A glutamate on an exposed strand, ringed by antibody arginines in the starting model, was the landmark of this site on a bacterial RelE/StbE-family addiction module toxin. Beside it lay helices bearing both hydrophobic and charged side chains. Nothing was measured at the bench: all structures and effects on binding were computed.

Target: MDKVTKALKALNEYERKVAKLILEKIIRKDFSNLDIKKLKSREDIFRIRKGKIRIIYRIDKKGEVFILTIERRSDKTYKGL

Starting antibody Fv: VH: QVQLQESGPGLVAPSQSLSITCTVSGFSLVLRIINWVRQPPGKGLEWLGMIRLFDDKSYNSALKSRLSISKDNSKSQVFLKMNSLHTDDTARYYCAREGLGAMRYWGQGTTLTVSS VL: DIVLTQSPASLSASVGETVTITCRASGNVKNYLAWYQQKQGKSPQLLVYSVSNLLDGVPSRFSGSGSGTQYSLKINSLQPEDFGSYYCQHSDSYPATFGGGTKLEIK

Numbering runs sequentially along each chain, not by an antibody scheme, making that glutamate target Glu64. Each round started from the parent, the best design so far.

## Round 1

Together, heavy-chain p.Asp56Arg and light-chain p.Tyr32Phe and p.Ser93Pro were predicted to be helpful. In CDR-H2, Arg56 formed a salt bridge with target Glu24, which the aspartate could not offer. Phe32 lost the tyrosine's hydrogen bond to target Asp30 but stayed against Arg28, while Pro93 made no lasting contact. The charge reversal was a plausible, unisolated cause, and all three changes were carried forward.

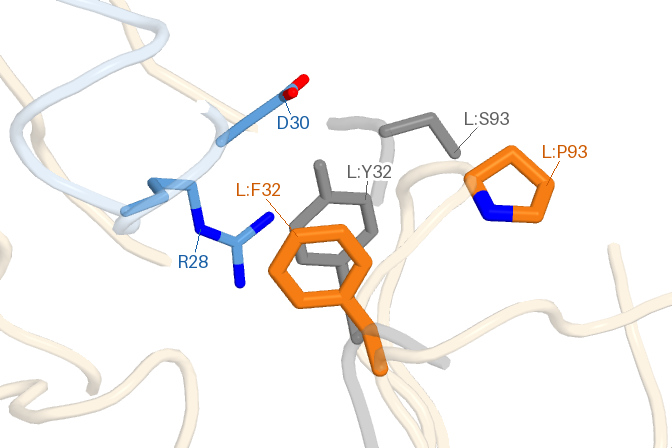
Light-chain p.Tyr32Phe and p.Ser93Pro, with old side chains gray, new ones orange, and target Arg28 and Asp30 blue. Only one of the repeated predictions is pictured each time, with dashes for its possible hydrogen bonds; the text counts only contacts that most of the models share.

## Round 2

Heavy-chain p.Arg104Asn with light-chain p.Phe32Trp was predicted to be very harmful. Tryptophan covered target Asp30 as well as Arg28, but Asn104 in CDR-H3 lost the arginine's hydrogen bond to the target Lys62 backbone. Removing a long, positive side chain near target Glu64 may have outweighed the extra packing.

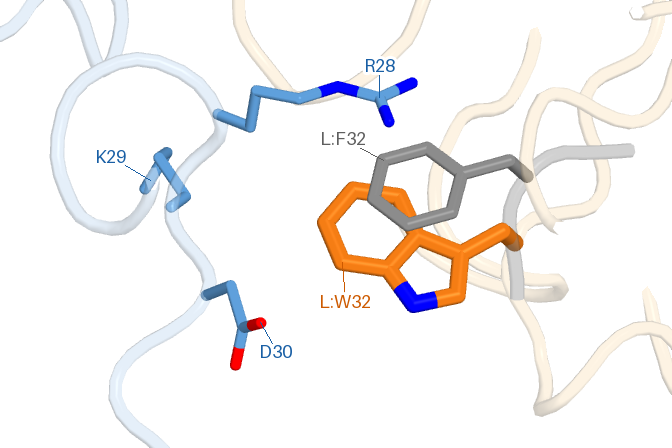
Light-chain p.Phe32Trp beside target Arg28, Lys29 and Asp30.

## Round 3

The prediction for heavy-chain p.Leu53Met and p.Glu98Asp plus light-chain p.Ser91Trp was harmful. Methionine touched target Leu23, Glu24 and Ile27, as leucine had. The shorter Asp98 lost its salt bridge to target Arg28, and Trp91 replaced hydrogen bonds to that arginine with packing. Light-chain Asp92 paired with it instead, without rescuing the design.

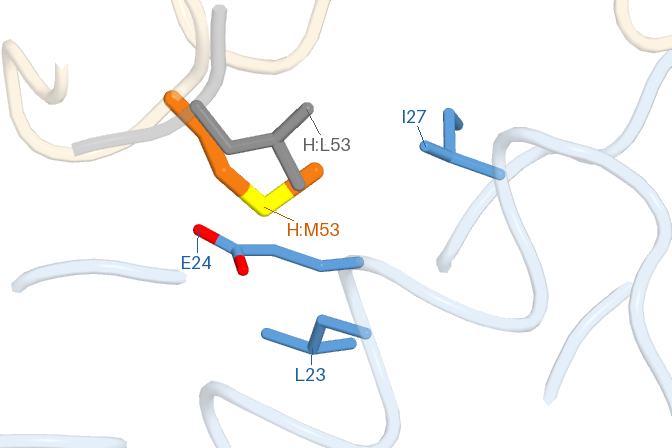
Heavy-chain p.Leu53Met with target Leu23, Glu24 and Ile27.

## Round 4

Two CDR-H3 changes, heavy-chain p.Glu98Asp and p.Tyr105Asn, were predicted to be strongly harmful. The salt bridge to target Arg28 again passed to light-chain Asp92, and Asn105 lost the tyrosine's glancing contact with target Lys62 and Glu64. These modest shifts did not readily explain so large a penalty.

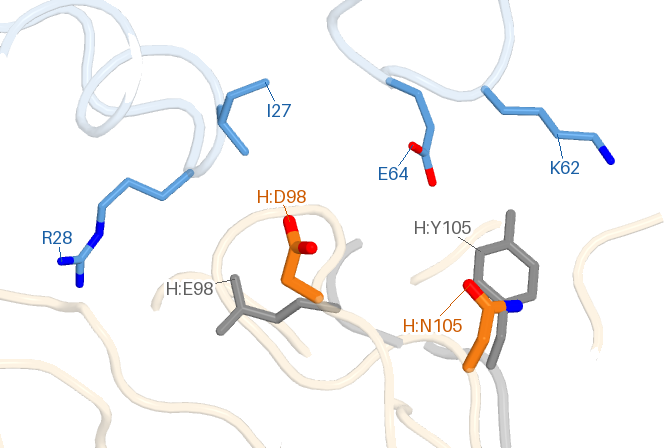
Heavy-chain p.Glu98Asp and p.Tyr105Asn with target Ile27, Arg28, Lys62 and Glu64.

## Round 5

Pairing heavy-chain p.Phe54Glu with light-chain p.Phe32Leu was predicted to be harmful. Phe54 had lain across target Leu8, Lys20, Leu23 and Glu24. Glutamate gained salt bridges to target Arg16 and Lys20 but left the leucines, and Leu32 only grazed target Arg28. Exposed ion pairs compete with water and probably could not repay the lost aromatic packing.

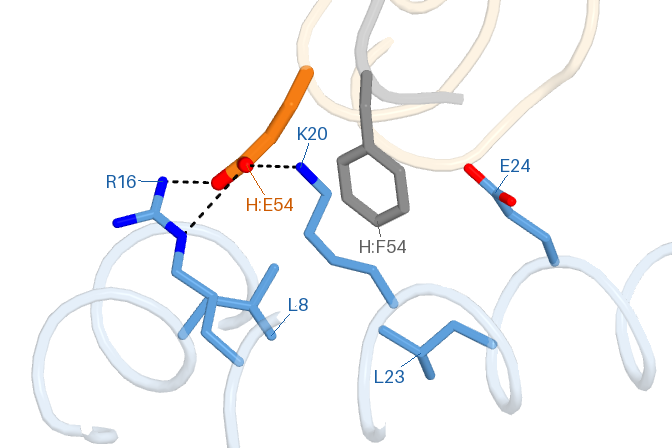
Heavy-chain p.Phe54Glu among target Leu8, Arg16, Lys20, Leu23 and Glu24.

## Round 6

Heavy-chain p.Leu100Tyr and light-chain p.Phe32Leu and p.Asp92Leu came out as very harmful in the prediction. Tyr100 traded packing against target Lys29 and Gly63 for a hydrogen bond to the Lys62 backbone, which heavy-chain Arg104 lost, suggesting competition. Leu92 settled against target Arg28, but Leu32 disengaged from it.

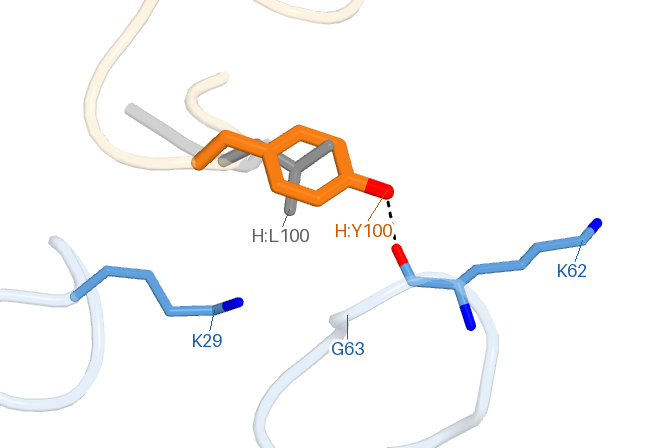
Heavy-chain p.Leu100Tyr near target Lys29, Lys62 and Gly63.

## Round 7

A strongly harmful effect was predicted for heavy-chain p.Leu31Ile with light-chain p.Phe32Glu and p.Asp92Asn. In CDR-H1, Ile31 kept target Val4 but exchanged Ile67 for Ile27. Neither new light-chain residue held target Arg28, so an opposite charge at position 32 did not replace the ring's contact.

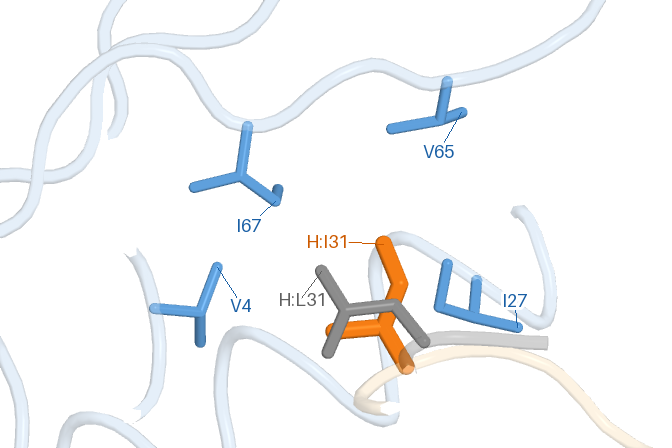
Heavy-chain p.Leu31Ile with target Val4, Ile27, Val65 and Ile67.

## Round 8

Heavy-chain p.Leu31Thr and p.Glu98Val were predicted to be harmless but no improvement, so the parent stayed. Thr31 kept target Val4 and lost Ile67. Val98 gave up the salt bridge to target Arg28, which light-chain Asp92 picked up. The Glu98 bridge therefore looked dispensable, and its loss alone was unlikely to explain rounds 3 and 4.

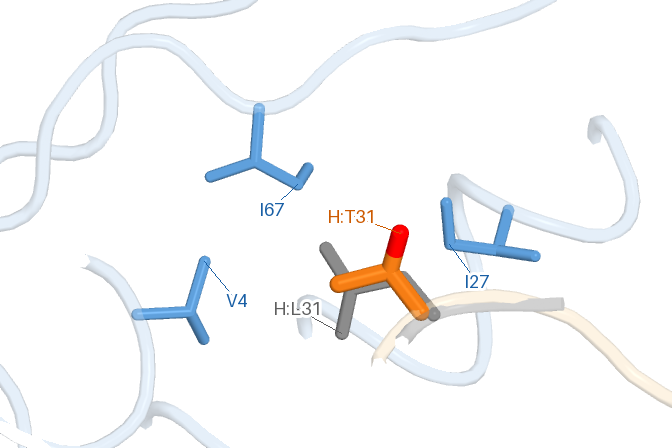
Heavy-chain p.Leu31Thr beside target Val4, Ile27 and Ile67.

## Round 9

Combining heavy-chain p.Leu31Gly, p.Leu53Phe and p.Gly101Ala was predicted to be severely harmful. In the parent, the leucines had covered hydrophobic target surface and Gly101 had brushed target Arg28. The variant could not be placed reliably on the target, leaving no trustworthy contacts to explain the result.

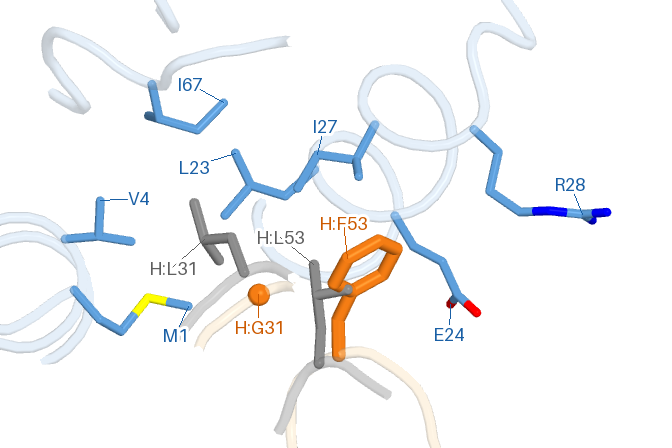
Heavy-chain p.Leu53Phe and p.Leu31Gly with target residues including Val4, Leu23, Ile27 and Ile67.

## Round 10

Heavy-chain p.Arg56Tyr plus light-chain p.Tyr94Leu was predicted to be harmful. Arg56's salt bridge to target Glu24 and Tyr94's hydrogen bond to target Arg28 both disappeared, and neither replacement found a stable partner. Either polar contact could have mattered.

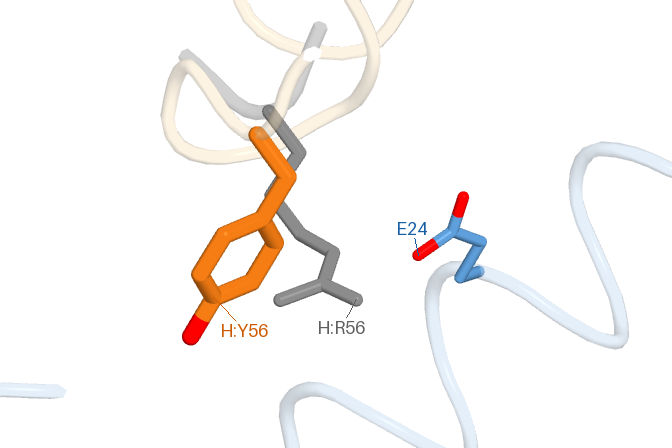
Heavy-chain p.Arg56Tyr and target Glu24.

## Round 11

For heavy-chain p.Met103Ile with light-chain p.Asn31Lys, the predicted effect was helpful, and both entered the parent. Position 103 had no persistent target contact before or after. In CDR-L1, Lys31 reached target Asp30 and formed a salt bridge where asparagine had made no steady contact. Charge pairing was the visible explanation, though Ile103 might have influenced loop shape.

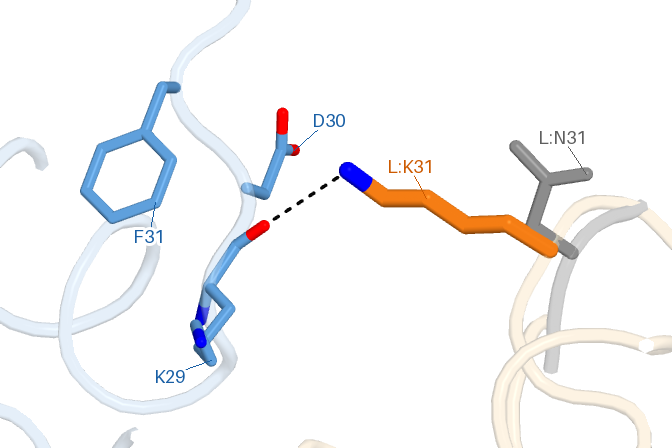
Light-chain p.Asn31Lys near target Lys29, Asp30 and Phe31.

## Round 12

Light-chain p.Asp92Gly and p.Pro95Ser, both in CDR-L3, were predicted to be helpful and were kept. Position 92 still only skimmed target Arg28, and position 95 stayed off the target. Elsewhere, heavy-chain Ile33 and Glu98 gained packing on target Ile27, as did light-chain Phe32 on target Lys29, while some packing on target Asp2 and Glu24 was lost. A more flexible loop may have let the interface resettle.

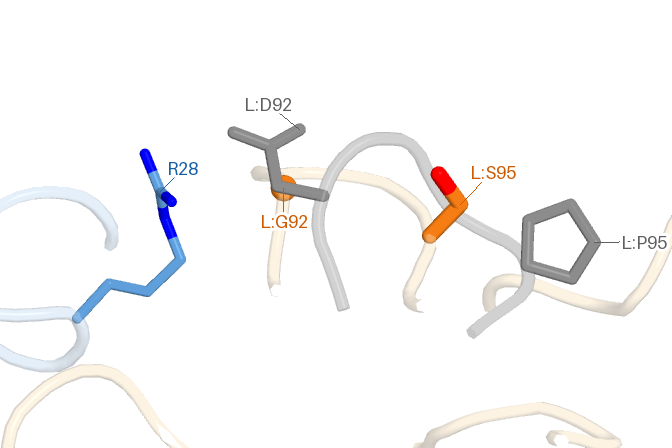
Light-chain p.Asp92Gly and p.Pro95Ser with target Arg28.

## Round 13

Heavy-chain p.Arg32Ala with light-chain p.Ser95Leu was predicted to be harmful. Arg32 in CDR-H1 had rested against target Glu64, paired with its charge and hydrogen-bonded to the target Val65 backbone. Alanine did none of this, and heavy-chain Arg52 also lost its bridge to target Glu24. Position 95 remained out of contact, making the missing arginine the likelier cause.

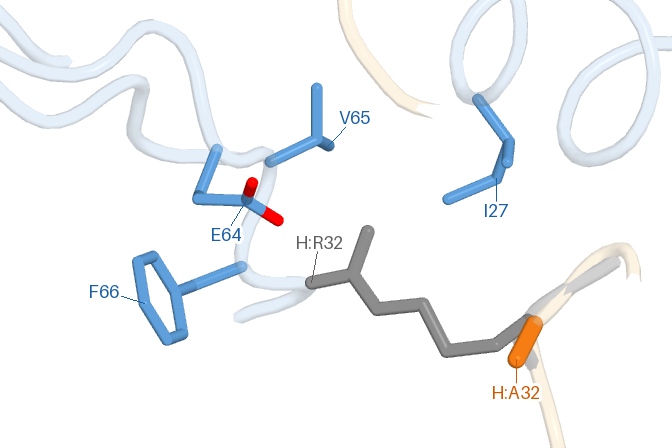
Heavy-chain p.Arg32Ala with target Ile27, Glu64, Val65 and Phe66.

## Round 14

Heavy-chain p.Arg32Ala, now with light-chain p.Gly92Asn and p.Pro93Ser, was predicted to be very harmful. The same arginine contacts vanished. Asn92 gained a backbone hydrogen bond to target Arg28, but Ser93 largely lost the proline's packing there. The deeper penalty suggested that these light-chain changes added a cost.

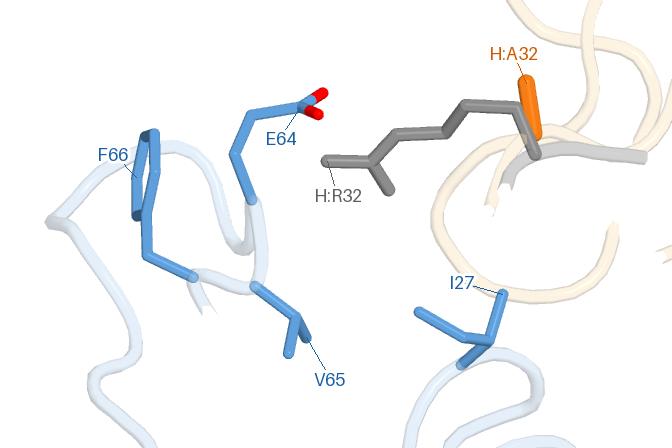
Target Ile27, Glu64, Val65 and Phe66 around heavy-chain p.Arg32Ala.

## Round 15

The predicted effect of heavy-chain p.Tyr105Glu and light-chain p.Gly92Asp was strongly harmful. Glu105 lost the tyrosine's faint contact with target Glu64, while Asp92, like glycine, only grazed target Arg28. The packing gained in round 12 disappeared. Repulsion from Glu64 was possible, but neutral Asn105 had also accompanied a large penalty, so the tyrosine may have supported CDR-H3.

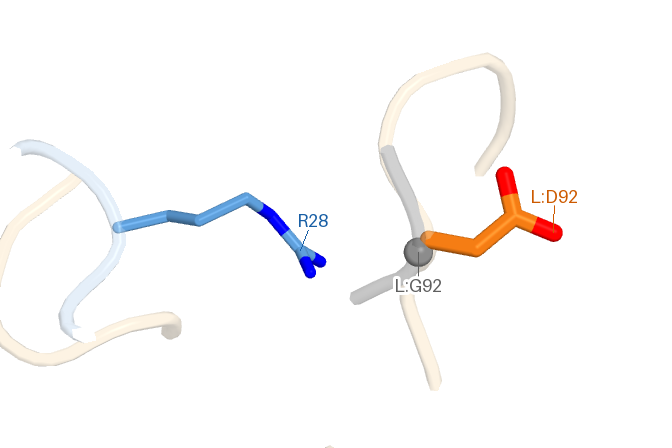
Light-chain p.Gly92Asp beside target Arg28.

## The resulting design

The round 12 design was the best overall, predicted to be far better than the start, with a confidently modelled interface. It carried heavy-chain p.Asp56Arg and p.Met103Ile, and light-chain p.Asn31Lys, p.Tyr32Phe, p.Asp92Gly, p.Ser93Pro and p.Pro95Ser.

Final sequence: VH: QVQLQESGPGLVAPSQSLSITCTVSGFSLVLRIINWVRQPPGKGLEWLGMIRLFDRKSYNSALKSRLSISKDNSKSQVFLKMNSLHTDDTARYYCAREGLGAIRYWGQGTTLTVSS VL: DIVLTQSPASLSASVGETVTITCRASGNVKKFLAWYQQKQGKSPQLLVYSVSNLLDGVPSRFSGSGSGTQYSLKINSLQPEDFGSYYCQHSGPYSATFGGGTKLEIK

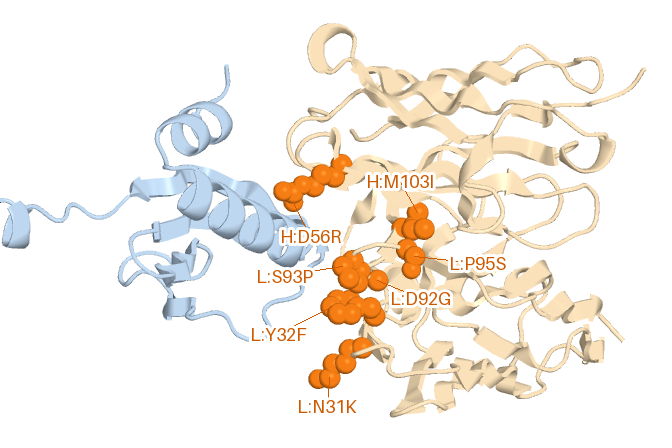
The final complex, with the target pale blue, the binder pale orange and changed side chains as orange spheres.

Since changes always came in groups, single-position preferences remained inferences. The predictions favored positive charge facing the target's acids: heavy-chain Arg32, Arg97 and Arg104 at target Glu64, and heavy-chain Arg52 and Arg56 at target Glu24. Light-chain Lys31 near target Asp30 fitted this pattern, although its bridge was not among the final contacts.

They also favored hydrophobic heavy-chain residues at 31, 33, 53 and 54 over target Val4, Leu8, Leu23, Ile27 and Ile67, with threonine tolerated at 31, and heavy-chain Leu100 against target Gly63. On the light chain, they preferred Phe32 over target Lys29 and Asp30, and Pro93, preceded by glycine, against target Arg28.

Disfavored designs removed interface arginines, replaced heavy-chain Tyr105, or put acids in place of the rings at heavy-chain 54 and light-chain 32, even when a positive target residue lay nearby.